Substitutions in a nanobody against an archaeal phosphodiesterase

The target is a phosphodiesterase from Candidatus Methanofastidiosa, possibly a single domain of it: MKIAVMSDVHGNIEALNSVLKDIDNLGIDKIICTGDLVGYGPYPNEVVNTFIDQKIPSTLGNHDLATFDMDLLMELGGIANESIVLTLEIMGQNEKDYLTKLPRSIDFRNLHFVHASPPENVRGYITQKSLNEIKYLFTQFNSSICFIGHTHLLAKYCIENNELKHEPMGEGVVNLDPEQKYIINVGSVGQPRDGIHKAKYLVFDEEYYSLEVRFVDYDVKKVQNKIFELGFPKKNAELLGPI

The starting nanobody, numbered sequentially along its chain, is: QVQLQESGGGLVQAGGSLRLSCAASGSTSSIVVYGWYRQAPGKEREFVAGITRSGYTDYADSVKGRFTISRDNAKNTVYLQMNSLKPEDTAVYYCAVLVLLRGGGLSGGGGVKSYWGQGTQVTVSS

Computed backbone of the complex, before any changes:
Amino acid sequence: MKIAVMSDVHGNIEALNSVLKDIDNLGIDKIICTGDLVGYGPYPNEVVNTFIDQKIPSTLGNHDLATFDMDLLMELGGIANESIVLTLEIMGQNEKDYLTKLPRSIDFRNLHFVHASPPENVRGYITQKSLNEIKYLFTQFNSSICFIGHTHLLAKYCIENNELKHEPMGEGVVNLDPEQKYIINVGSVGQPRDGIHKAKYLVFDEEYYSLEVRFVDYDVKKVQNKIFELGFPKKNAELLGPI
Amino acid sequence: QVQLQESGGGLVQAGGSLRLSCAASGSTSSIVVYGWYRQAPGKEREFVAGITRSGYTDYADSVKGRFTISRDNAKNTVYLQMNSLKPEDTAVYYCAVLVLLRGGGLSGGGGVKSYWGQGTQVTVSS
Repeated sequence: MKIAVMSDVHGNIEALNSVLKDIDNLGIDKIICTGDLVGYGPYPNEVVNTFIDQKIPSTLGNHDLATFDMDLLMELGGIANESIVLTLEIMGQNEKDYLTKLPRSIDFRNLHFVHASPPENVRGYITQKSLNEIKYLFTQFNSSICFIGHTHLLAKYCIENNELKHEPMGEGVVNLDPEQKYIINVGSVGQPRDGIHKAKYLVFDEEYYSLEVRFVDYDVKKVQNKIFELGFPKKNAELLGPI
Repeated sequence: QVQLQESGGGLVQAGGSLRLSCAASGSTSSIVVYGWYRQAPGKEREFVAGITRSGYTDYADSVKGRFTISRDNAKNTVYLQMNSLKPEDTAVYYCAVLVLLRGGGLSGGGGVKSYWGQGTQVTVSS
């Protein structure tokens, strides 16, 4: 079974469409998202409607939560907050209602899916946790692999000989050890933060027990122009590529 | 600048009702969210209710079905109707607003800034 895993789409319909087209070429059996369908990007309705129409399961991300949890919205700072406020001014009610129904986690086969960290945390950056805090997260799920997003950075975590091993992932195939337990950050479709201006997602191959990290080109300029047209923060366009 | 003035607090018996008001003055056209928070003695401040300028509302679970937030745009005033009050609703209630600072244009994102009122005491006797 081949499972495509994506995250942090962030209202970037051009990136999402390119990723879905790439998936169509690969004989993928299942698509699962680890949240943040909205925020930052200028196409929140289009992204949400794609998930509805294609029945793509997703967990709840912190930006999705902020569209209906105003305590979180008031707590968010800076560009994230401004982006969610603008998102709420353009989102339709049906799309807002859909986000309220997203689960905080998904279990599928021997895999766990959550936005920030296991067991079902929607907030908190794994990159800001101590080594002991990260090791503790491995006790918080029973599956062989936990897929996360939130940081927008591809990474692999495991425990070897009671020692945390952590490394970024680049494009290509990574073989996994079936005797090991992993936390895998799938990066971001809509707002990667690794300086490579392509959408990121991955394919888990259950038969070969491997990850294929895929980078997908999309029309960055079209998204940037829409960000400017709708008055979203300039930084949101700058993060997608050269202006 | 935005200035906020809460009113309508007081002493009420359990099961009773109060209506809080928060009048905003100053640069009010940039307010995008109005919120109510409360803080009981010895406890952290907690969210109660919020309303966006587009009219979307949200409530803490502890007050859903009992409290209603609304606003009057002509008066730049937000209201909190509190029904079926319980002793655990006793707190100082604060109005807060989120203001969009010249955000969203090509020449500059301004971000958002919060402003807070001085608070109004609500006491619910058993």

All structures and binding effects here are computational predictions, and none was measured experimentally.

What happens when the nanobody's CDR3 takes two substitutions, Gly104 to Glu and Gly111 to Lys? The design is a poorer predicted binder. In the starting model, Gly104 has no lasting contact with the target, while the backbone of Gly111 hydrogen bonds to target Glu82. The variant cannot be placed reliably on the target, and neither substitution can be singled out. The starting design remains the parent sequence.

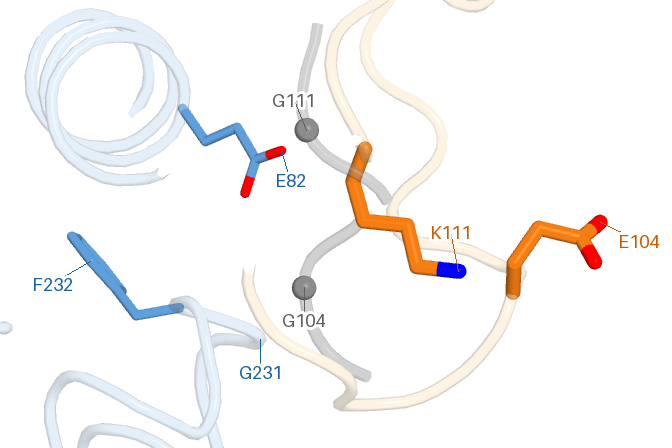
Gly104 to Glu and Gly111 to Lys near target Glu82, Gly231 and Phe232, with old side chains gray, new ones orange and target residues blue. In every panel, a dashed line is a polar contact in that particular model; the description keeps to bonds found in a majority of the models.

How does Thr52 to Met, in CDR2, fare? It is predicted to be beneficial. Thr52 rests against target Met70, and methionine keeps that contact while also reaching target Leu88. A longer, flexible, nonpolar side chain probably covers this hydrophobic patch more fully. Met52 enters the parent sequence.

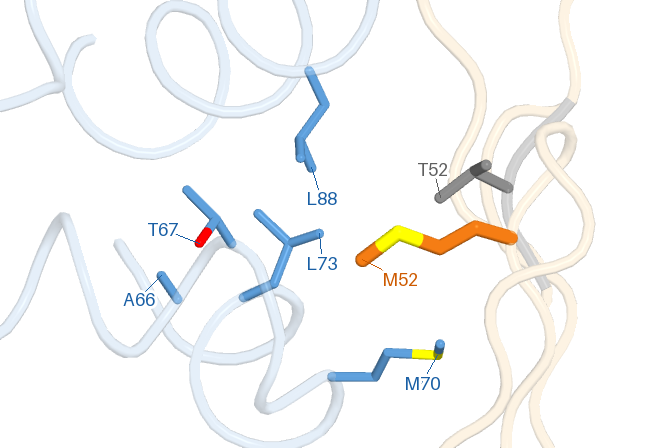
Thr52 to Met, with target Met70, Leu73 and Leu88.

What follows from Met52 to Ala in CDR2 together with Gly111 to Ser in CDR3? Predicted binding is greatly reduced, and no dependable pose emerges. Alanine is probably too short to bridge target Met70 and Leu88 as methionine does. However, both designs that replace Gly111 have lacked a reliable pose, so losing the glycine may matter too. Neither substitution is kept.

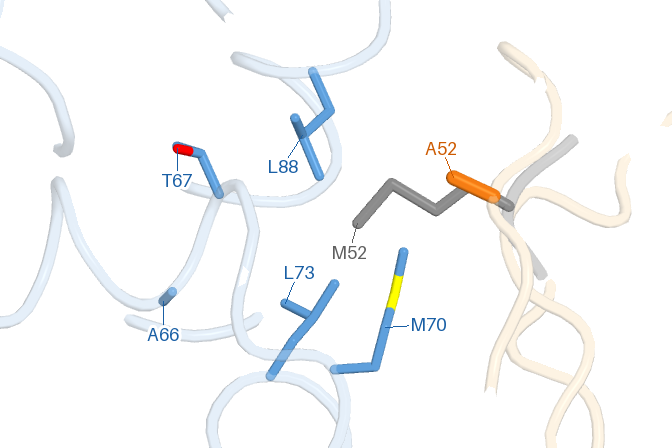
Met52 to Ala, with target Met70, Leu73 and Leu88.

Does Asp58 to Asn, in CDR2, make a difference? The design ranks higher. Asp58 lies close to the like charge of target Asp69. The neutral amide of asparagine hydrogen bonds to that residue, lies against it and preserves the bond to the backbone of target Met70. Exchanging repulsion for a hydrogen bond is the likely gain.

Nearby, the nanobody's Met52 leaves target Leu88 for Phe68, Asp69 and Leu73, its Tyr37 loses a hydrogen bond to target Asp71, and its Tyr56 comes off target Met70. Asn58 is carried forward.

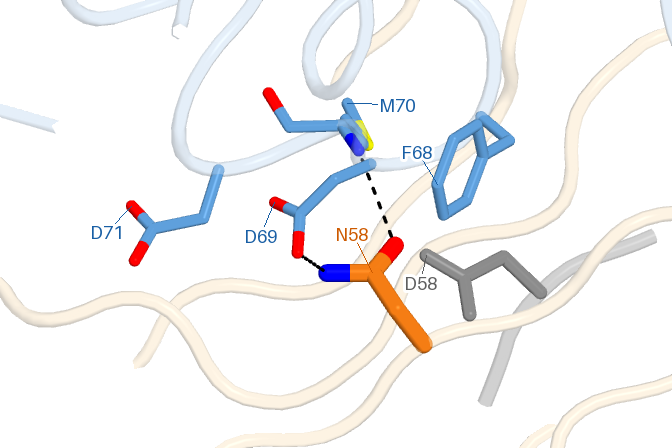
Asp58 to Asn, with target Phe68, Asp69, Met70 and Asp71.

What is the effect of Tyr56 to Asn, also in CDR2? It is predicted to be strongly deleterious. Tyr56 lies against target Phe68, Lys96 and Thr100 and hydrogen bonds to target Gln93 and Asp97, whereas asparagine only grazes Gln93 and Lys96. The nanobody's Met52 also gives up its new contacts and returns to target Leu88. This site seems to need both the broad ring and the polar reach of tyrosine, so Tyr56 stays.

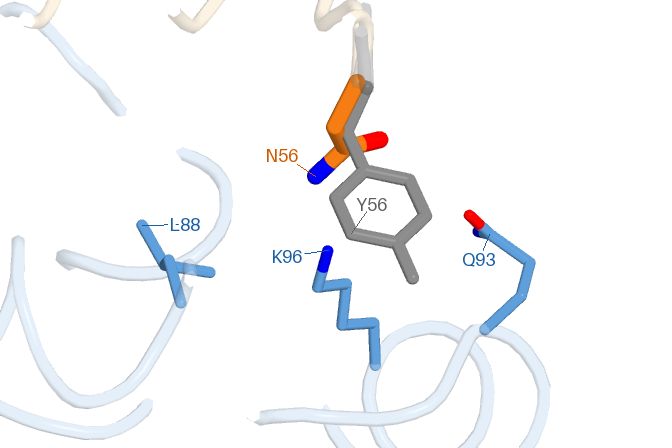
Tyr56 to Asn, with the old binder laid onto the new pose, near target Leu88, Gln93 and Lys96.

How do Leu106 to Gly and Gly110 to Ala, both in CDR3, compare with the parent sequence? Together they give a better predicted binder. Although Leu106 touches target Phe228 in the starting model, it has no consistent contact by this stage, and neither does the glycine. Ala110 brushes target Glu82, as Gly110 does, and also Gly231. Such faint contacts do not explain the gain. Both substitutions are adopted.

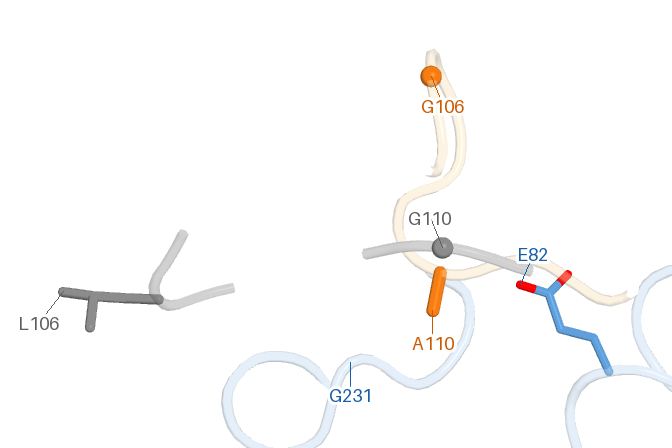
Leu106 to Gly and Gly110 to Ala, with the old binder laid onto the new pose, near target Glu82 and Gly231.

What does Ser54 to Glu do in CDR2? Predicted binding is improved. Serine only skims target Gln93 and Lys96, while glutamate lies along Lys96 and forms a salt bridge with it. The extra length and the complementary charge probably both help. The nanobody's Val32 also regains contact with target Val85. Glu54 joins the parent sequence.

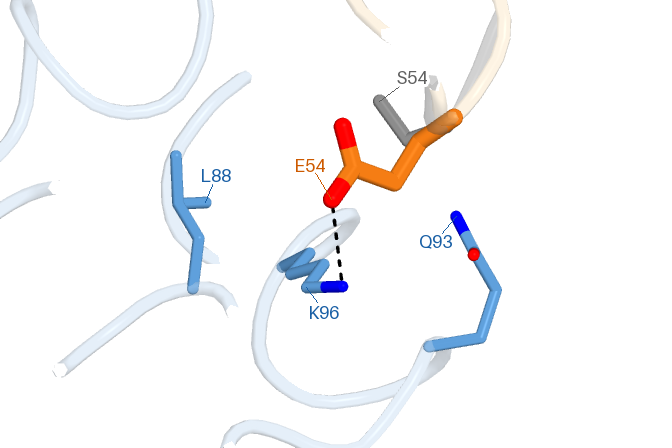
Ser54 to Glu, with target Leu88, Gln93 and Lys96.

What if CDR3 position 110 is changed back, Ala110 to Gly? The substitution is predicted to be neutral. Either residue makes only glancing contact with target Glu82, so the methyl group appears to add little. This suggests that the earlier paired gain owes more to Leu106 to Gly, although that substitution is not tested alone. The parent sequence retains Ala110.

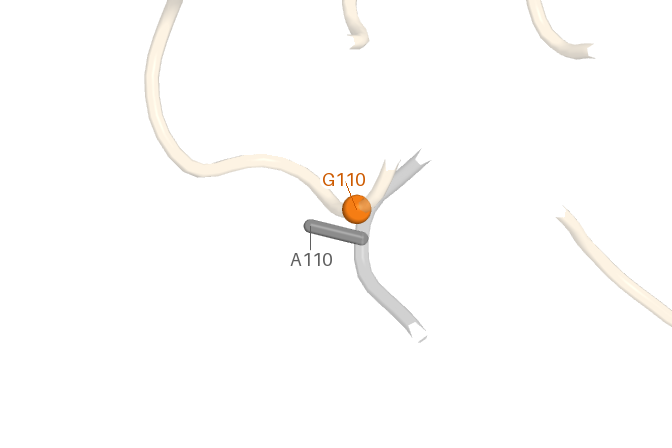
Ala110 to Gly, with no target residue near enough to be drawn.

How does the design respond to Val33 to Ala and Tyr34 to Thr, both in CDR1? It ranks higher. Position 33 sits against target Met70 before and after, and position 34 only brushes it. The new contact is elsewhere, as the nanobody's Met52 settles back onto target Met70. Smaller CDR1 side chains may leave more room for that fit, but their separate contributions are unknown. Both are carried forward.

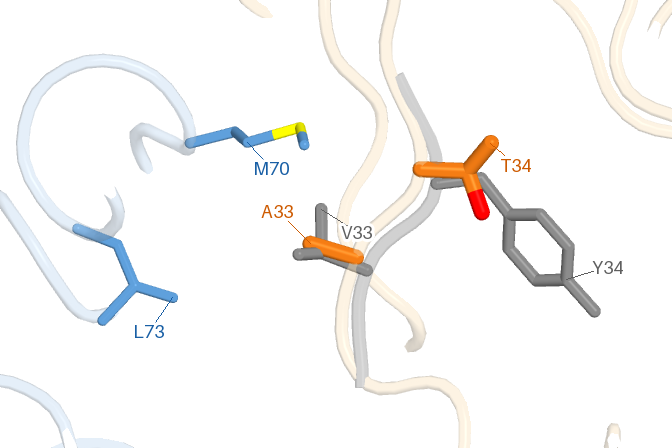
Val33 to Ala and Tyr34 to Thr, with target Met70 and Leu73.

What comes of Gly109 to Arg in CDR3? Predicted binding is essentially unchanged. Neither residue holds a contact with the target, so the added positive charge apparently finds no partner there. The parent sequence keeps Gly109.

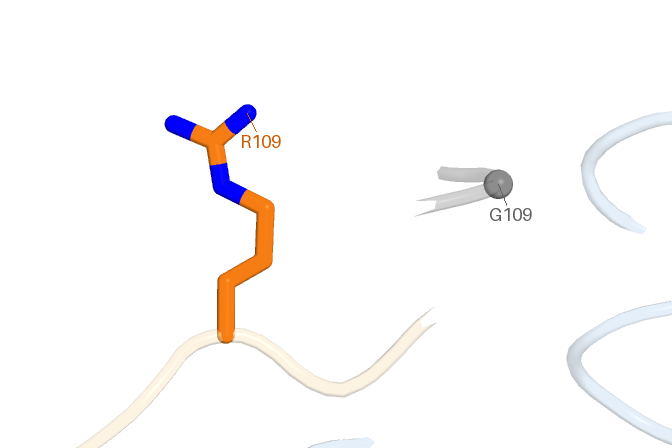
Gly109 to Arg, with the old binder laid onto the new pose and no target residue near enough to be drawn.

How does Asn58 to Gln, which lengthens this CDR2 side chain by one methylene group, perform? It is predicted to be deleterious. Glutamine still touches target Asp69 but no longer hydrogen bonds to it, bonding instead to the backbone of target Phe68 as well as that of Met70. The nanobody's Phe47 loses target Met70 and its Met52 loses target Leu73, while its Ser114 and Trp116 pick up target Met74.

Taken with the aspartate result, this suggests that the position needs both a neutral amide and the shorter reach of asparagine. Asn58 stays.

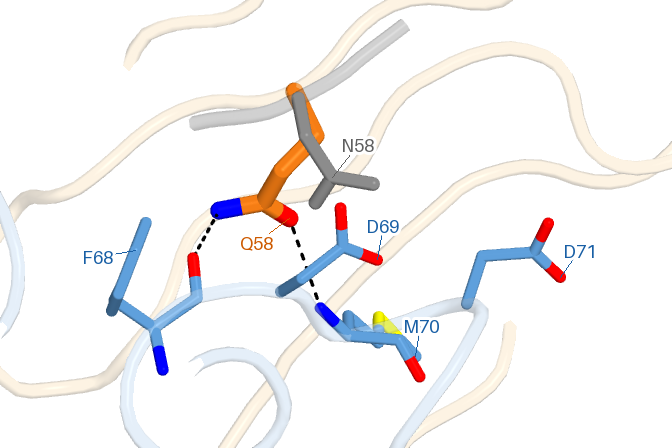
Asn58 to Gln, with target Phe68, Asp69, Met70 and Asp71.

What is the result of combining Leu98 to Phe with Gly108 to Lys in CDR3? The design is a much poorer predicted binder. Leu98 nestles against target Leu73 and Met74, whereas phenylalanine contacts Met70 and Met74. Lys108 makes no lasting contact, where glycine grazes target Glu82.

In CDR2, Met52 moves off target Leu73 and gains Thr67 and Asp69, and Glu54 loses its salt bridge to target Lys96. The ring may be displacing the nanobody, though this pair cannot establish that. Both substitutions are dropped.

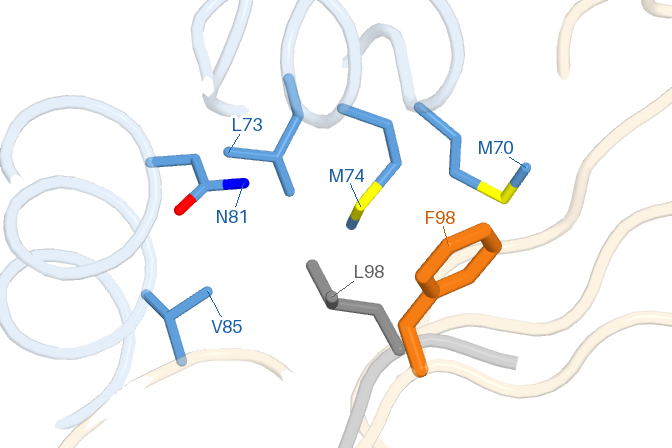
Leu98 to Phe, with target Met70, Leu73, Met74, Asn81 and Val85.

Does Ser107 to Ala, in CDR3, alter the prediction? The design ranks about level with the parent sequence. Serine has no persistent target contact, and alanine just reaches target Phe228, probably too lightly to matter. Ser107 is retained.

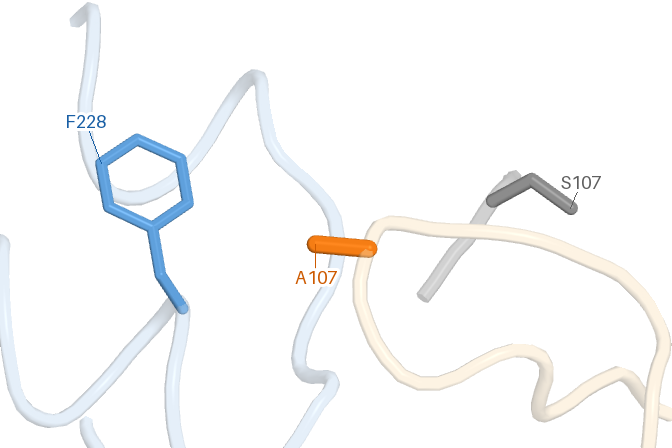
Ser107 to Ala, with the old binder laid onto the new pose, near target Phe228.

What about Leu98 to His together with Gly109 to Arg, both in CDR3? Predicted binding falls sharply. Like phenylalanine, histidine trades target Leu73 for Met70 while keeping Met74. The nanobody's Tyr56 loses its hydrogen bond to the backbone of target Asp97, and its Val112 shifts from target Glu82 to Asn81.

Arg109 again has no stable contact and is neutral alone in this same parent sequence, so His98 is the likely cause. Its flat, polar ring probably suits these nonpolar neighbors less well than leucine does. Neither substitution is adopted.

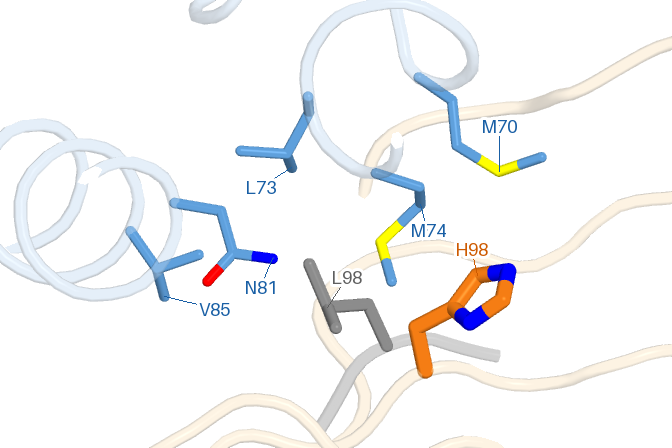
Leu98 to His, with target Met70, Leu73, Met74, Asn81 and Val85.

Where does Gly108 to Arg, in CDR3, leave the design? The substitution is predicted to be neutral. The glycine's faint contact with target Glu82 disappears, and arginine forms no lasting one. Since a long, positive side chain is tolerated here, the earlier loss with Phe98 and Lys108 more likely comes from the phenylalanine. Gly108 remains.

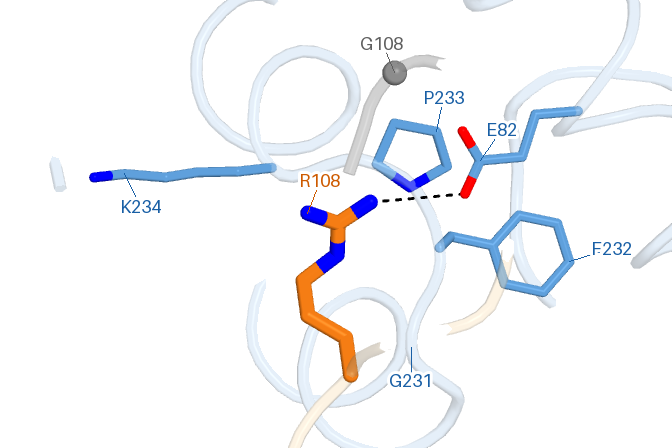
Gly108 to Arg, with the old binder laid onto the new pose, near target Glu82, Gly231, Phe232, Pro233 and Lys234.

What does Leu98 to Tyr do on its own in CDR3? The design ranks far lower. Tyrosine keeps the contact with target Met74 but loses Leu73. All three rings tried here lose that contact, whatever their polarity, which suggests that the site favors the branched aliphatic shape of leucine. Leu98 stays.

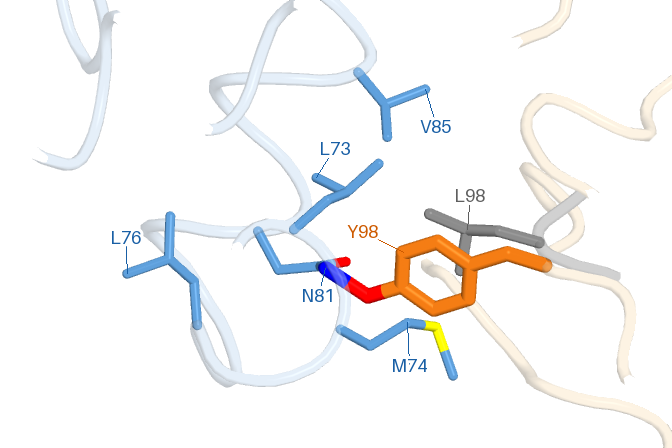
Leu98 to Tyr, with target Leu73, Met74, Leu76, Asn81 and Val85.

The best design overall carries Val33 to Ala, Tyr34 to Thr, Thr52 to Met, Ser54 to Glu, Asp58 to Asn, Leu106 to Gly and Gly110 to Ala. It is a far better predicted binder than the starting nanobody, and its interface is modelled with confidence. Its sequence is: QVQLQESGGGLVQAGGSLRLSCAASGSTSSIVATGWYRQAPGKEREFVAGIMREGYTNYADSVKGRFTISRDNAKNTVYLQMNSLKPEDTAVYYCAVLVLLRGGGGSGGAGVKSYWGQGTQVTVSS

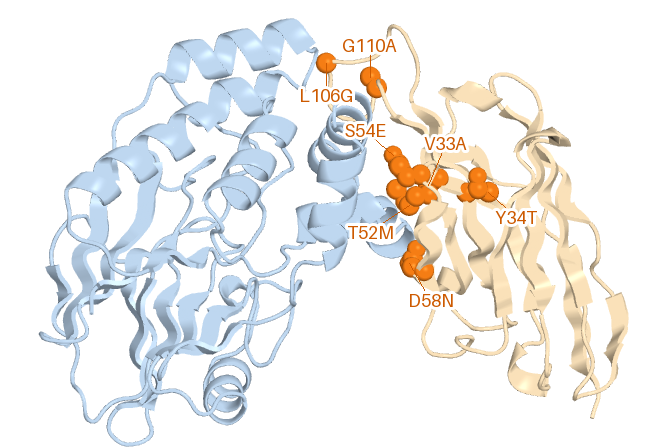
The whole final complex, with the target pale blue, the binder pale orange and side chains that differ from the start as orange spheres.

Against this target, the predictions favor nonpolar cover for the patch formed by Phe68, Met70, Leu73 and Met74. The nanobody supplies it with a long, flexible Met52 and an aliphatic Leu98, supported by Ala33 and framework Phe47. Small residues at 33 and 34 are favored as a pair. Its Val32, Leu100 and Val112 cover target Val85, and its Arg53 pairs with target Glu89, although these positions are not varied.

Around that patch, the predictions favor closely matched polar groups: a short neutral amide at 58 for target Asp69 and the Met70 backbone, a glutamate at 54 for target Lys96, and a tyrosine at 56 that lies on target Phe68 and bonds to Gln93 and Asp97. The single substitutions tried at nanobody positions 107 to 110 make little difference. The predictions disfavor rings at 98, a negative charge or a longer amide at 58, and a small polar residue in place of Tyr56. Shrinking Met52 and replacing Gly111 also look risky, though each is seen only alongside another substitution.